# Mutating a nanobody against an archaeal DUF4065 protein

The starting design is a nanobody that sits against a mostly helical surface of its target, a DUF4065 domain-containing protein from Archaea. All structures and binding outcomes here are computed predictions, not measurements.

Target sequence: MEDNARDYIIDSGMKLLGQQTLANEKGRRSFQSLCFLMQCMAGEHNYKFDWRNSRPYSETLEDEMSEKLAAALRGYPTTKNKDFLQIISGLEEGTLNAHELLDISASYEFVKRAIVLEGRRAIEFITEHPDKKSLVDRLCPNEDYMQIDSKLGQLSHDMQELIRLNLG

Starting nanobody: EVQLVESGGGLVQPGGSLRLSCAASGRTSSIFAMGWFRQAPGQEREFVALIFLNNGYTDYSDSAKGRFTISRDNAKNTVYLQMNSLKPEDTGVYFCAAWAVGPRFKQYWGQGTQVTVSS

The two are predicted to dock like this:
Amino acid sequence: MEDNARDYIIDSGMKLLGQQTLANEKGRRSFQSLCFLMQCMAGEHNYKFDWRNSRPYSETLEDEMSEKLAAALRGYPTTKNKDFLQIISGLEEGTLNAHELLDISASYEFVKRAIVLEGRRAIEFITEHPDKKSLVDRLCPNEDYMQIDSKLGQLSHDMQELIRLNLG
Amino acid sequence: EVQLVESGGGLVQPGGSLRLSCAASGRTSSIFAMGWFRQAPGQEREFVALIFLNNGYTDYSDSAKGRFTISRDNAKNTVYLQMNSLKPEDTGVYFCAAWAVGPRFKQYWGQGTQVTVSS
């Protein structure tokens, strides 16, 4: 795929989350999650994502985010503020914040698409990681693996739809 | 609300080296990047180098690449510019810059330190 496809993904992420999210680690993690989801939605493989620290991560994307931020600091115009994070917060009852919702959504999709686990096995893999177990326990208190899988599936779908609507 | 104090400038012969320092004080917790610009007489201020304080990413102007190295000491809220193989065209006032998080990036400047490269 051409460099234009990678530029589209990263420029879209900057449009949705704002350049200032690139200034800290939480923001960059959310940026990684968002770009992974956008790549999945486009059916593209422009960035190679691995499972790192319990989430999808691309070193190439991380480097390009730094390049884009550095260019902005040299004199390019600032992007819009973080309206999309506020919109994401509306996807559920408010037990998870927007960063956590992006994180669990991207993680679920990676486990299903790249690790190729389904149902109970997917949830077991995700909840092996303490940070992810904490998110799942808060989002799905007292629910069995089938209910958790259904809820994460719906959340991931709703997240992807919300991304599509706010780019278009 | 952020103060930047440069040091390390001076007179040096061509081929020589200098190390500039910039210490940040005040509301430094919002600073995510620091860097250096320089200005020769009659010229516009030009970018030299920057560094992100969180991950250490560095960026250099074409004229600085290979000769200058920017580095950080987060414990001291200080960045350094090691300048090697200095040339007369490197002569100018070197300004420290810092960028802080906000609705828009807020930029702060130091007072500048003179670097003169002459025989």

Residues are numbered sequentially along each chain, not by an antibody scheme. The binder's Phe32 (CDR1), Leu50 and Phe52 (CDR2), and Trp99 and Phe105 (CDR3) gather around a nonpolar patch formed by target Ala23, Leu69, Ala70 and Leu73. Nearby, target Arg74 rests against the binder's framework Phe47 and pairs with its Asp59. Each variant is made from the best design so far, called the parent, and compared with it.

## 1. Phe105 to Arg

In CDR3, Phe105 lies against target Gln19, Gln20, Leu69 and Leu73. Does mutating it to Arg reduce binding?

Yes, predicted binding is reduced, and Phe105 stays. The arginine loses those contacts and only grazes target Thr78, probably because a charged group is poorly suited to the two leucines.

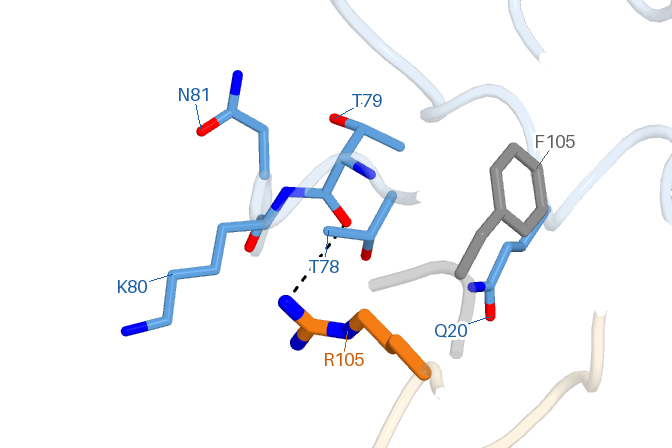
Phe105 (gray) to Arg (orange) near target Gln20, Thr78 and Thr79 (blue), with the parent laid onto the variant's pose. Throughout, dashed lines are the polar contacts of just the one model drawn; the description keeps to bonds found in a majority of the models.

## 2. Phe52 to Tyr and Phe105 to Gln

Phe52 in CDR2 covers target Ser66, Leu69 and Ala70, while binder Phe105 spans target Gln19, Gln20, Leu69 and Leu73. What happens to affinity when they become Tyr and Gln, respectively?

Predicted affinity falls sharply, and the parent is kept. The variant cannot be placed reliably on the target. Both mutations bring polar groups toward the nonpolar patch, so either could be responsible.

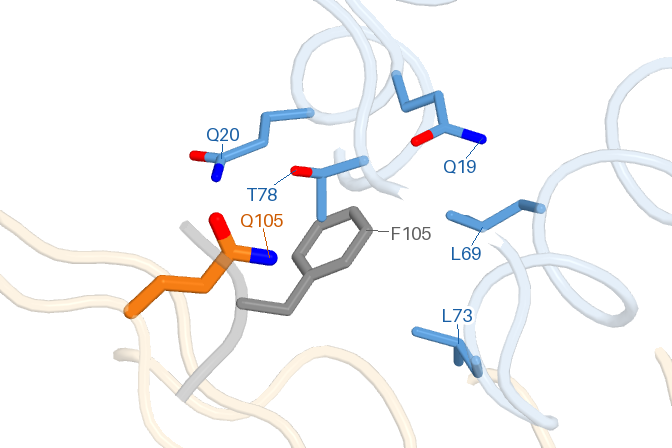
Phe105 to Gln, laid onto the parent's pose, with target Gln19, Gln20, Leu69 and Leu73.

## 3. Phe105 to Leu

Is Leu likely to be harmful in place of Phe105, the CDR3 ring that meets target Gln19, Gln20, Leu69 and Leu73?

No, it is predicted to be about neutral, and the parent is unchanged. Leu105 still touches both glutamines but reaches neither leucine. This suggests that a nonpolar side chain can serve here without being aromatic.

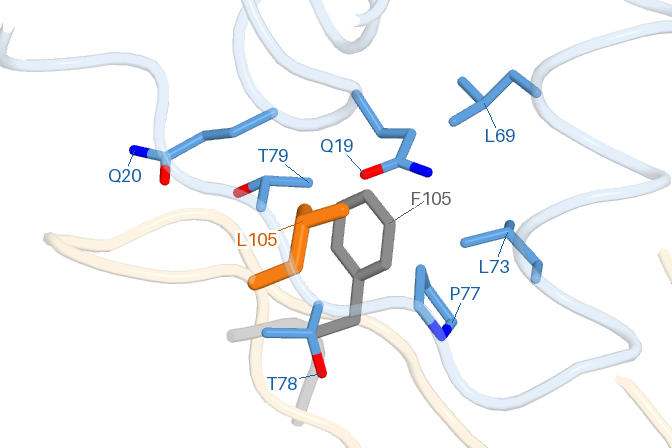
Phe105 to Leu, with target Gln19, Gln20, Leu69 and Leu73.

## 4. Asn54 to Val and Asn55 to Arg

In CDR2, Asn54 only brushes target Ala23 and Glu25, and Asn55 hardly reaches target Arg28 and Ser66. Does introducing Val54 and Arg55 reduce binding?

No, predicted binding increases, and this variant becomes the parent. Arg55 forms salt bridges with target Glu25 and Glu62 and lies against target Arg28, while Val54 just grazes Glu25. The two acids plausibly outweigh the repulsion between the arginines, though neither mutation is tested alone.

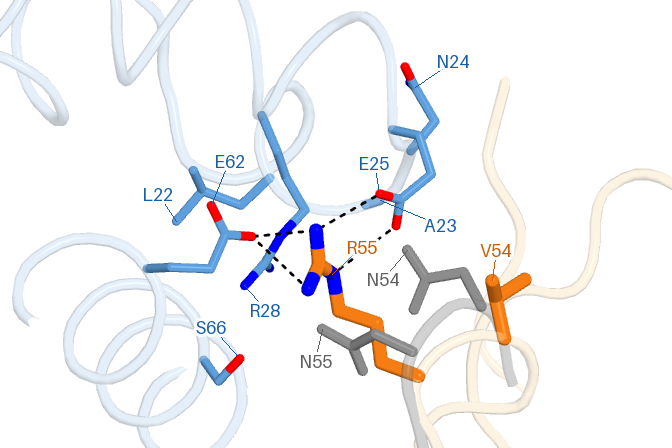
Asn54 to Val and Asn55 to Arg, with target Ala23, Glu25, Arg28 and Glu62.

## 5. Phe105 to Ile and Gln107 to Arg

In this parent's CDR3, Phe105 touches target Gln20, Leu73 and Pro77, and Gln107 rests on target Tyr76. What happens to affinity with Ile105 and Arg107?

Computed affinity rises, and both mutations are carried forward. Ile105 keeps the ring's contacts and adds target Gln19, while Arg107 stays on Tyr76. Binder Tyr60 also gains a backbone hydrogen bond to target Arg74. The binder may settle more snugly, but the gain cannot be assigned to either mutation.

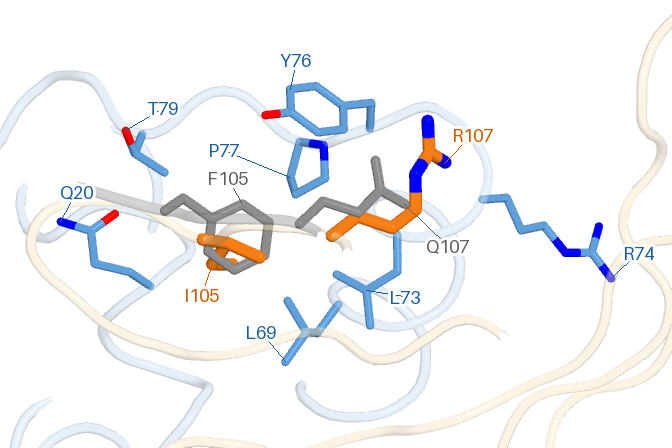
Phe105 to Ile and Gln107 to Arg, with target Gln20, Leu73, Tyr76 and Pro77.

## 6. Tyr57 to Asn and Asp59 to Val

In CDR2, Tyr57 lies over target Ser66 and Glu67, and Asp59 touches target Ala70 and forms a salt bridge with Arg74. Are Asn57 and Val59 likely to be harmful?

Yes, the predicted harm is large, and both are dropped. Asn57 touches only Ser66, and Val59 meets Glu67 and Ala70 but cannot pair with Arg74. Among other shifts, binder Tyr60 loses its bond to Arg74, and binder Phe32 leaves target Leu69. The missing salt bridge and ring may both contribute.

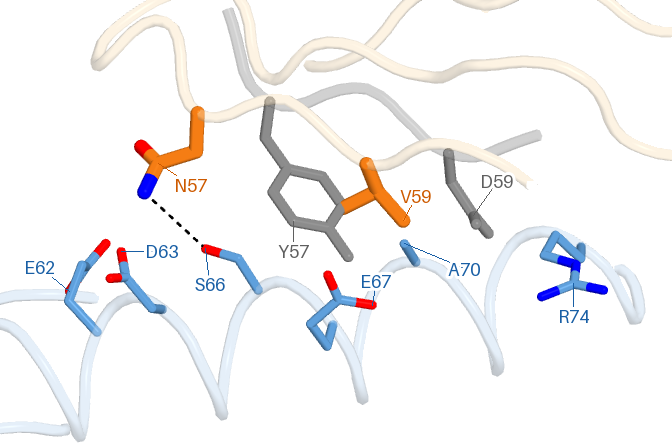
Tyr57 to Asn and Asp59 to Val, with target Ser66, Glu67, Ala70 and Arg74.

## 7. Trp99 to Leu

Trp99 in CDR3 presses on target Leu73. Does replacing it with Leu reduce binding?

Yes, modelled binding is greatly reduced, so Trp99 remains. No dependable bound arrangement emerges. Leucine is also nonpolar, which suggests that the size or flat shape of tryptophan matters, whether for covering Leu73 or for supporting the loop.

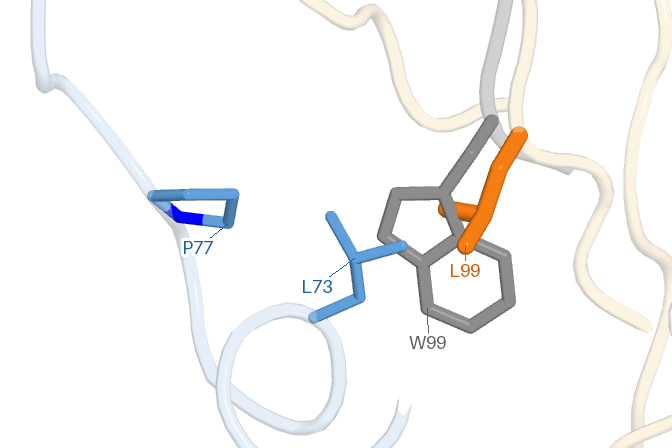
Trp99 to Leu, with target Leu73 and Pro77.

## 8. Arg104 to Ser

What happens to affinity when Arg104, a CDR3 residue resting on target Thr79, becomes Ser?

Predicted affinity holds roughly steady, and the parent is retained. Serine still touches Thr79, although binder Tyr60 loses its backbone hydrogen bond to target Arg74. Neither that bond nor the charge at position 104 appears essential.

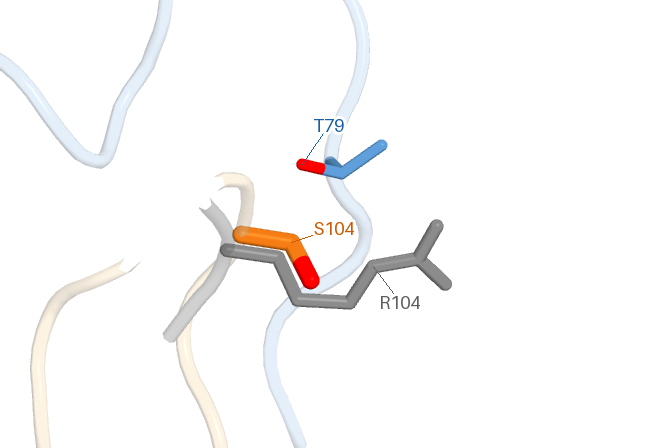
Arg104 to Ser, beside target Thr79.

## 9. Phe52 to Asn and Ile105 to Phe

Binder Phe52 covers target Ser66, Leu69 and Ala70, and binder Ile105 meets target Gln19, Gln20, Leu73 and Pro77. Is Asn52, together with a return to Phe105, likely to be harmful?

Yes, it is predicted to be very harmful, and the parent stands. The variant's position on the target is uncertain. Because earlier parents accommodate Phe105, the small, polar Asn52 is the likelier cause.

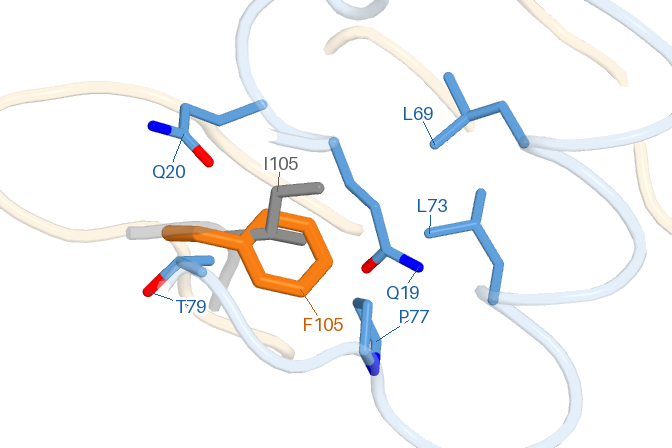
Ile105 to Phe, laid onto the parent's pose, with target Gln19, Gln20, Leu73 and Pro77.

## 10. Phe52 to His and Tyr57 to Arg

Two CDR2 rings share one target helix, Phe52 on its Ser66, Leu69 and Ala70, and Tyr57 on its Ser66 and Glu67. Does introducing His52 and Arg57 reduce binding?

Yes, expected binding drops steeply, and neither mutation is kept. There is no trustworthy pose from which to read contacts. Histidine may be too polar for this patch, but losing the tyrosine could also matter.

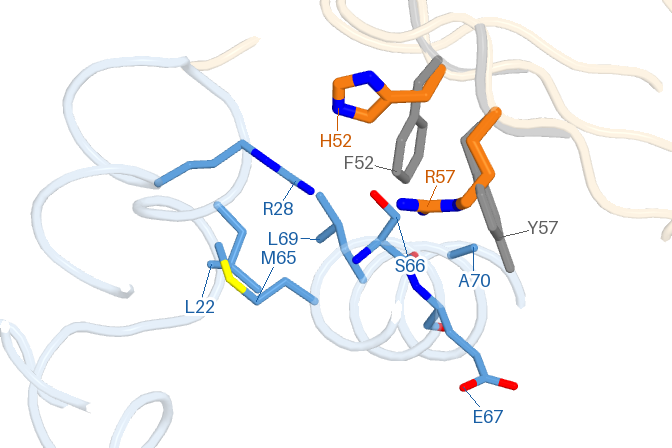
Phe52 to His and Tyr57 to Arg, laid onto the parent's pose, with target Ser66, Glu67, Leu69 and Ala70.

## 11. Tyr57 to Trp

What happens to affinity when binder Tyr57, which lies over target Ser66 and Glu67, becomes Trp?

Computed affinity stays about level, and the parent keeps Tyr57. Tryptophan preserves both contacts, reaches target Ala70 and forms a hydrogen bond with target Asp63. There seems to be room for a larger ring, but the added contacts bring no clear gain.

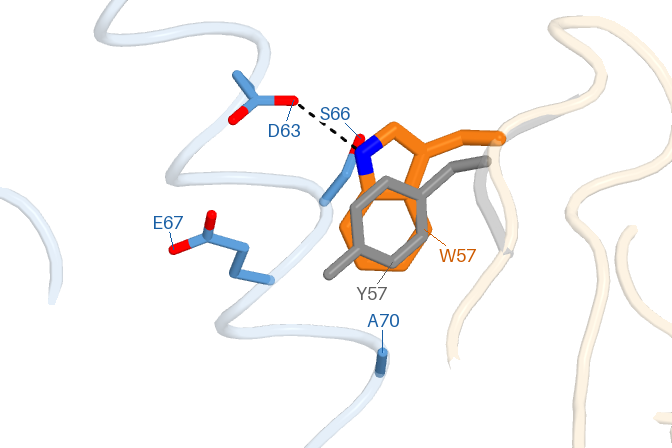
Tyr57 to Trp, with target Asp63, Ser66, Glu67 and Ala70.

## 12. Phe52 to Thr

Is Thr likely to be harmful in place of Phe52, where CDR2 meets target Ser66, Leu69 and Ala70?

Yes, a large loss of binding is predicted, and the mutation is discarded. The binder finds no convincing placement. Position 52 is therefore sensitive on its own, probably because threonine is too short and polar to cover this stretch of helix.

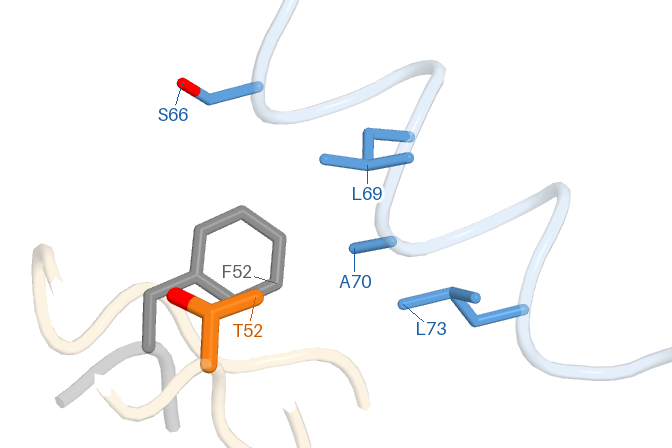
Phe52 to Thr, with target Ser66, Leu69, Ala70 and Leu73.

## 13. Phe32 to Thr

Phe32 in CDR1 bridges target Ala23, Leu69 and Leu73. Does mutating it to Thr reduce binding?

Yes, predicted binding weakens, and Phe32 stays. Threonine still touches Ala23 and forms a hydrogen bond with its backbone, but loses both leucines. Binder Phe52 also trades target Ser66 for Leu73. The new bond apparently does not repay the lost nonpolar contact.

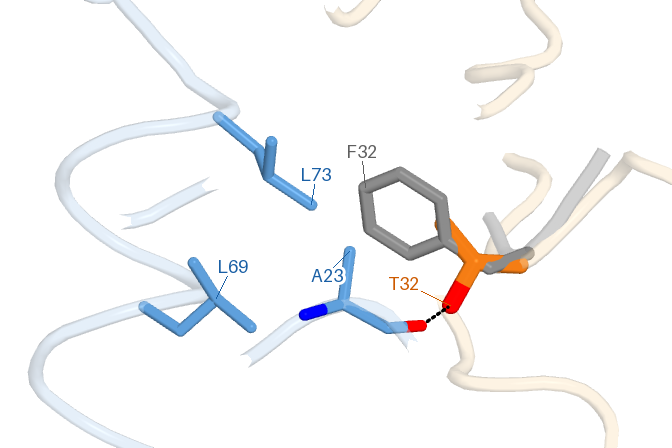
Phe32 to Thr, with target Ala23, Leu69 and Leu73.

## 14. Leu50 to Ile and Arg55 to Tyr

In CDR2, Leu50 touches target Ala70 and Leu73, and Arg55 pairs with target Glu25 and Glu62 beside Arg28. What happens to affinity with Ile50 and Tyr55?

Modelled affinity falls, and the parent is unchanged. Ile50 keeps only Leu73, and binder Asp59 also loses touch with Ala70. Tyr55 rests on Arg28 and forms hydrogen bonds with the backbone of target Asn24 and Glu25. The lost salt bridges are a plausible cause, as is the poorer cover of Ala70.

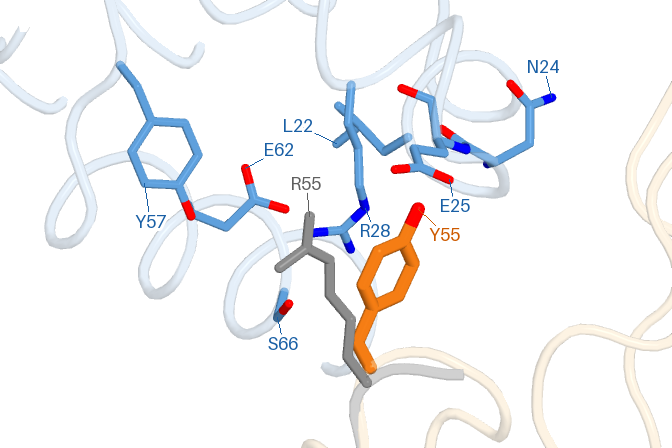
Arg55 to Tyr, with target Asn24, Glu25, Arg28 and Glu62.

## 15. Arg104 to Met

Arg104 in CDR3 leans on target Thr79. Is a mutation to Met likely to be harmful?

No, it is expected to be roughly neutral, and it is not carried forward. Methionine makes only glancing contact with Thr79. As with serine, the result suggests that this side chain contributes little.

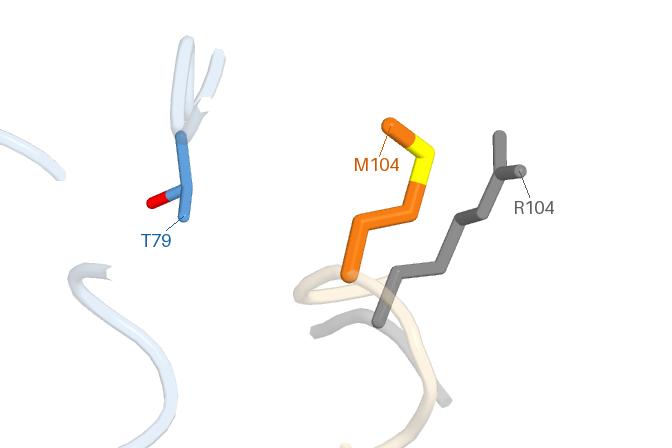
Arg104 to Met, beside target Thr79.

## 16. Phe52 to Tyr and Asp59 to Glu

Binder Phe52 sits on target Ser66, Leu69 and Ala70, while binder Asp59 touches Ala70 and pairs with target Arg74. Does introducing Tyr52 and Glu59 reduce binding?

Yes, predicted binding is much weaker, and both are dropped. The complex has no well-defined arrangement. Although both mutations are conservative, the added hydroxyl may be hard to bury, or the longer acid may misalign the salt bridge.

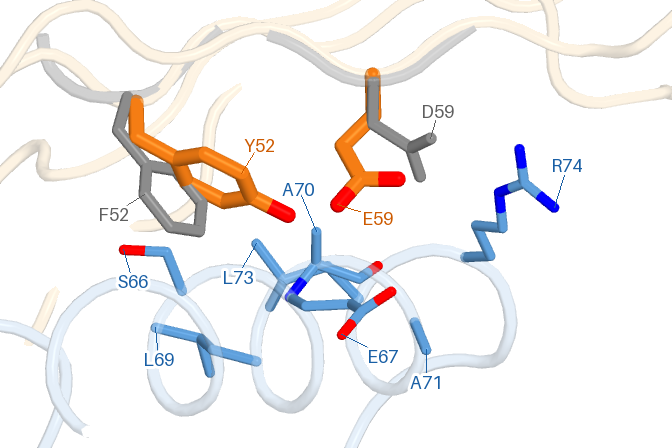
Phe52 to Tyr and Asp59 to Glu, laid onto the parent's pose, with target Ser66, Leu69, Ala70 and Arg74.

## 17. Phe32 to Ile and Asp59 to Ser

Binder Phe32 contacts target Ala23, Leu69 and Leu73, and binder Asp59 engages target Ala70 and Arg74. What happens to affinity when they become Ile and Ser, respectively?

Computed affinity falls a long way, and the parent stands. The variant's contacts cannot be read with confidence. It gives up both a ring on the nonpolar patch and a charge facing Arg74, and either loss could be costly.

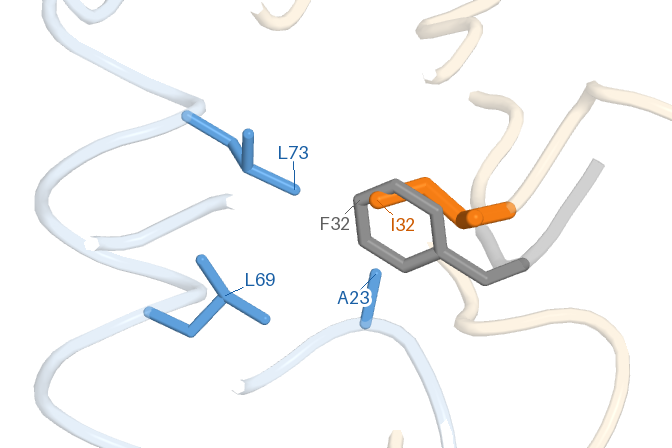
Phe32 to Ile, with target Ala23, Leu69 and Leu73.

## 18. Phe52 to Leu

Phe52 in CDR2 rests on target Ser66, Leu69 and Ala70. Is a mutation to Leu likely to be harmful?

No, it is predicted to be beneficial, and it is kept. Leu52 retains Ser66 and Leu69 but not Ala70, and binder Val54 now settles against target Ala23, Asn24 and Arg28. Binder Tyr60 loses its bond to target Arg74, and binder Val101 leaves Ala23. A smaller side chain that is still nonpolar may let CDR2 sit closer.

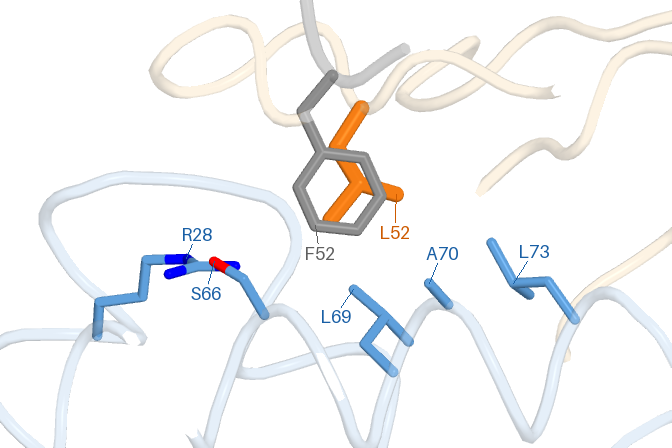
Phe52 to Leu, with target Arg28, Ser66, Leu69 and Ala70.

## The best design and what the target favors

Variant 18 is the best overall, with a confidently modelled interface and far better predicted binding than the start. It carries Phe52 to Leu, Asn54 to Val, Asn55 to Arg, Phe105 to Ile and Gln107 to Arg.

Final nanobody: EVQLVESGGGLVQPGGSLRLSCAASGRTSSIFAMGWFRQAPGQEREFVALILLVRGYTDYSDSAKGRFTISRDNAKNTVYLQMNSLKPEDTGVYFCAAWAVGPRIKRYWGQGTQVTVSS

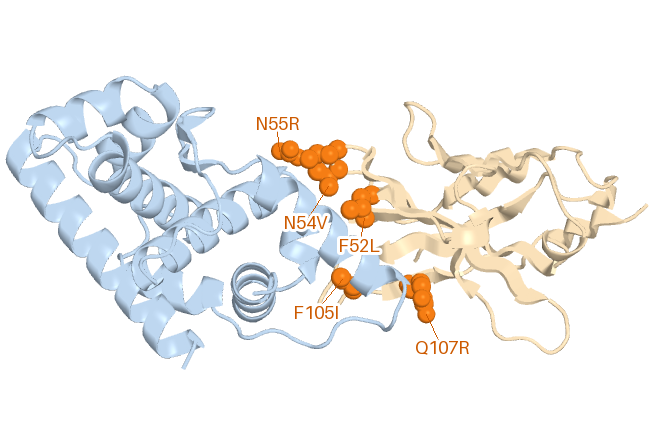
The final complex, with the target pale blue, the binder pale orange and the side chains that differ from the start as orange spheres.

The predictions favor well-fitted nonpolar cover for target Leu69 and Leu73. On the binder, that means Phe32, Trp99, Leu ahead of Phe at position 52, and Ile, Leu or Phe at 105.

Around this patch they favor complementary charges, with binder Arg55 between target Glu25 and Glu62, and binder Asp59 facing target Arg74. The evidence for both comes from paired mutations, as it does for Leu50, Val54 and Arg107. Binder position 57 accepts either Tyr or Trp, and 104 tolerates quite different side chains.

The changes to avoid, by these predictions, are polar residues at 52, smaller side chains at 32 or 99, Arg at 105 and, less certainly, anything that disturbs the salt bridges.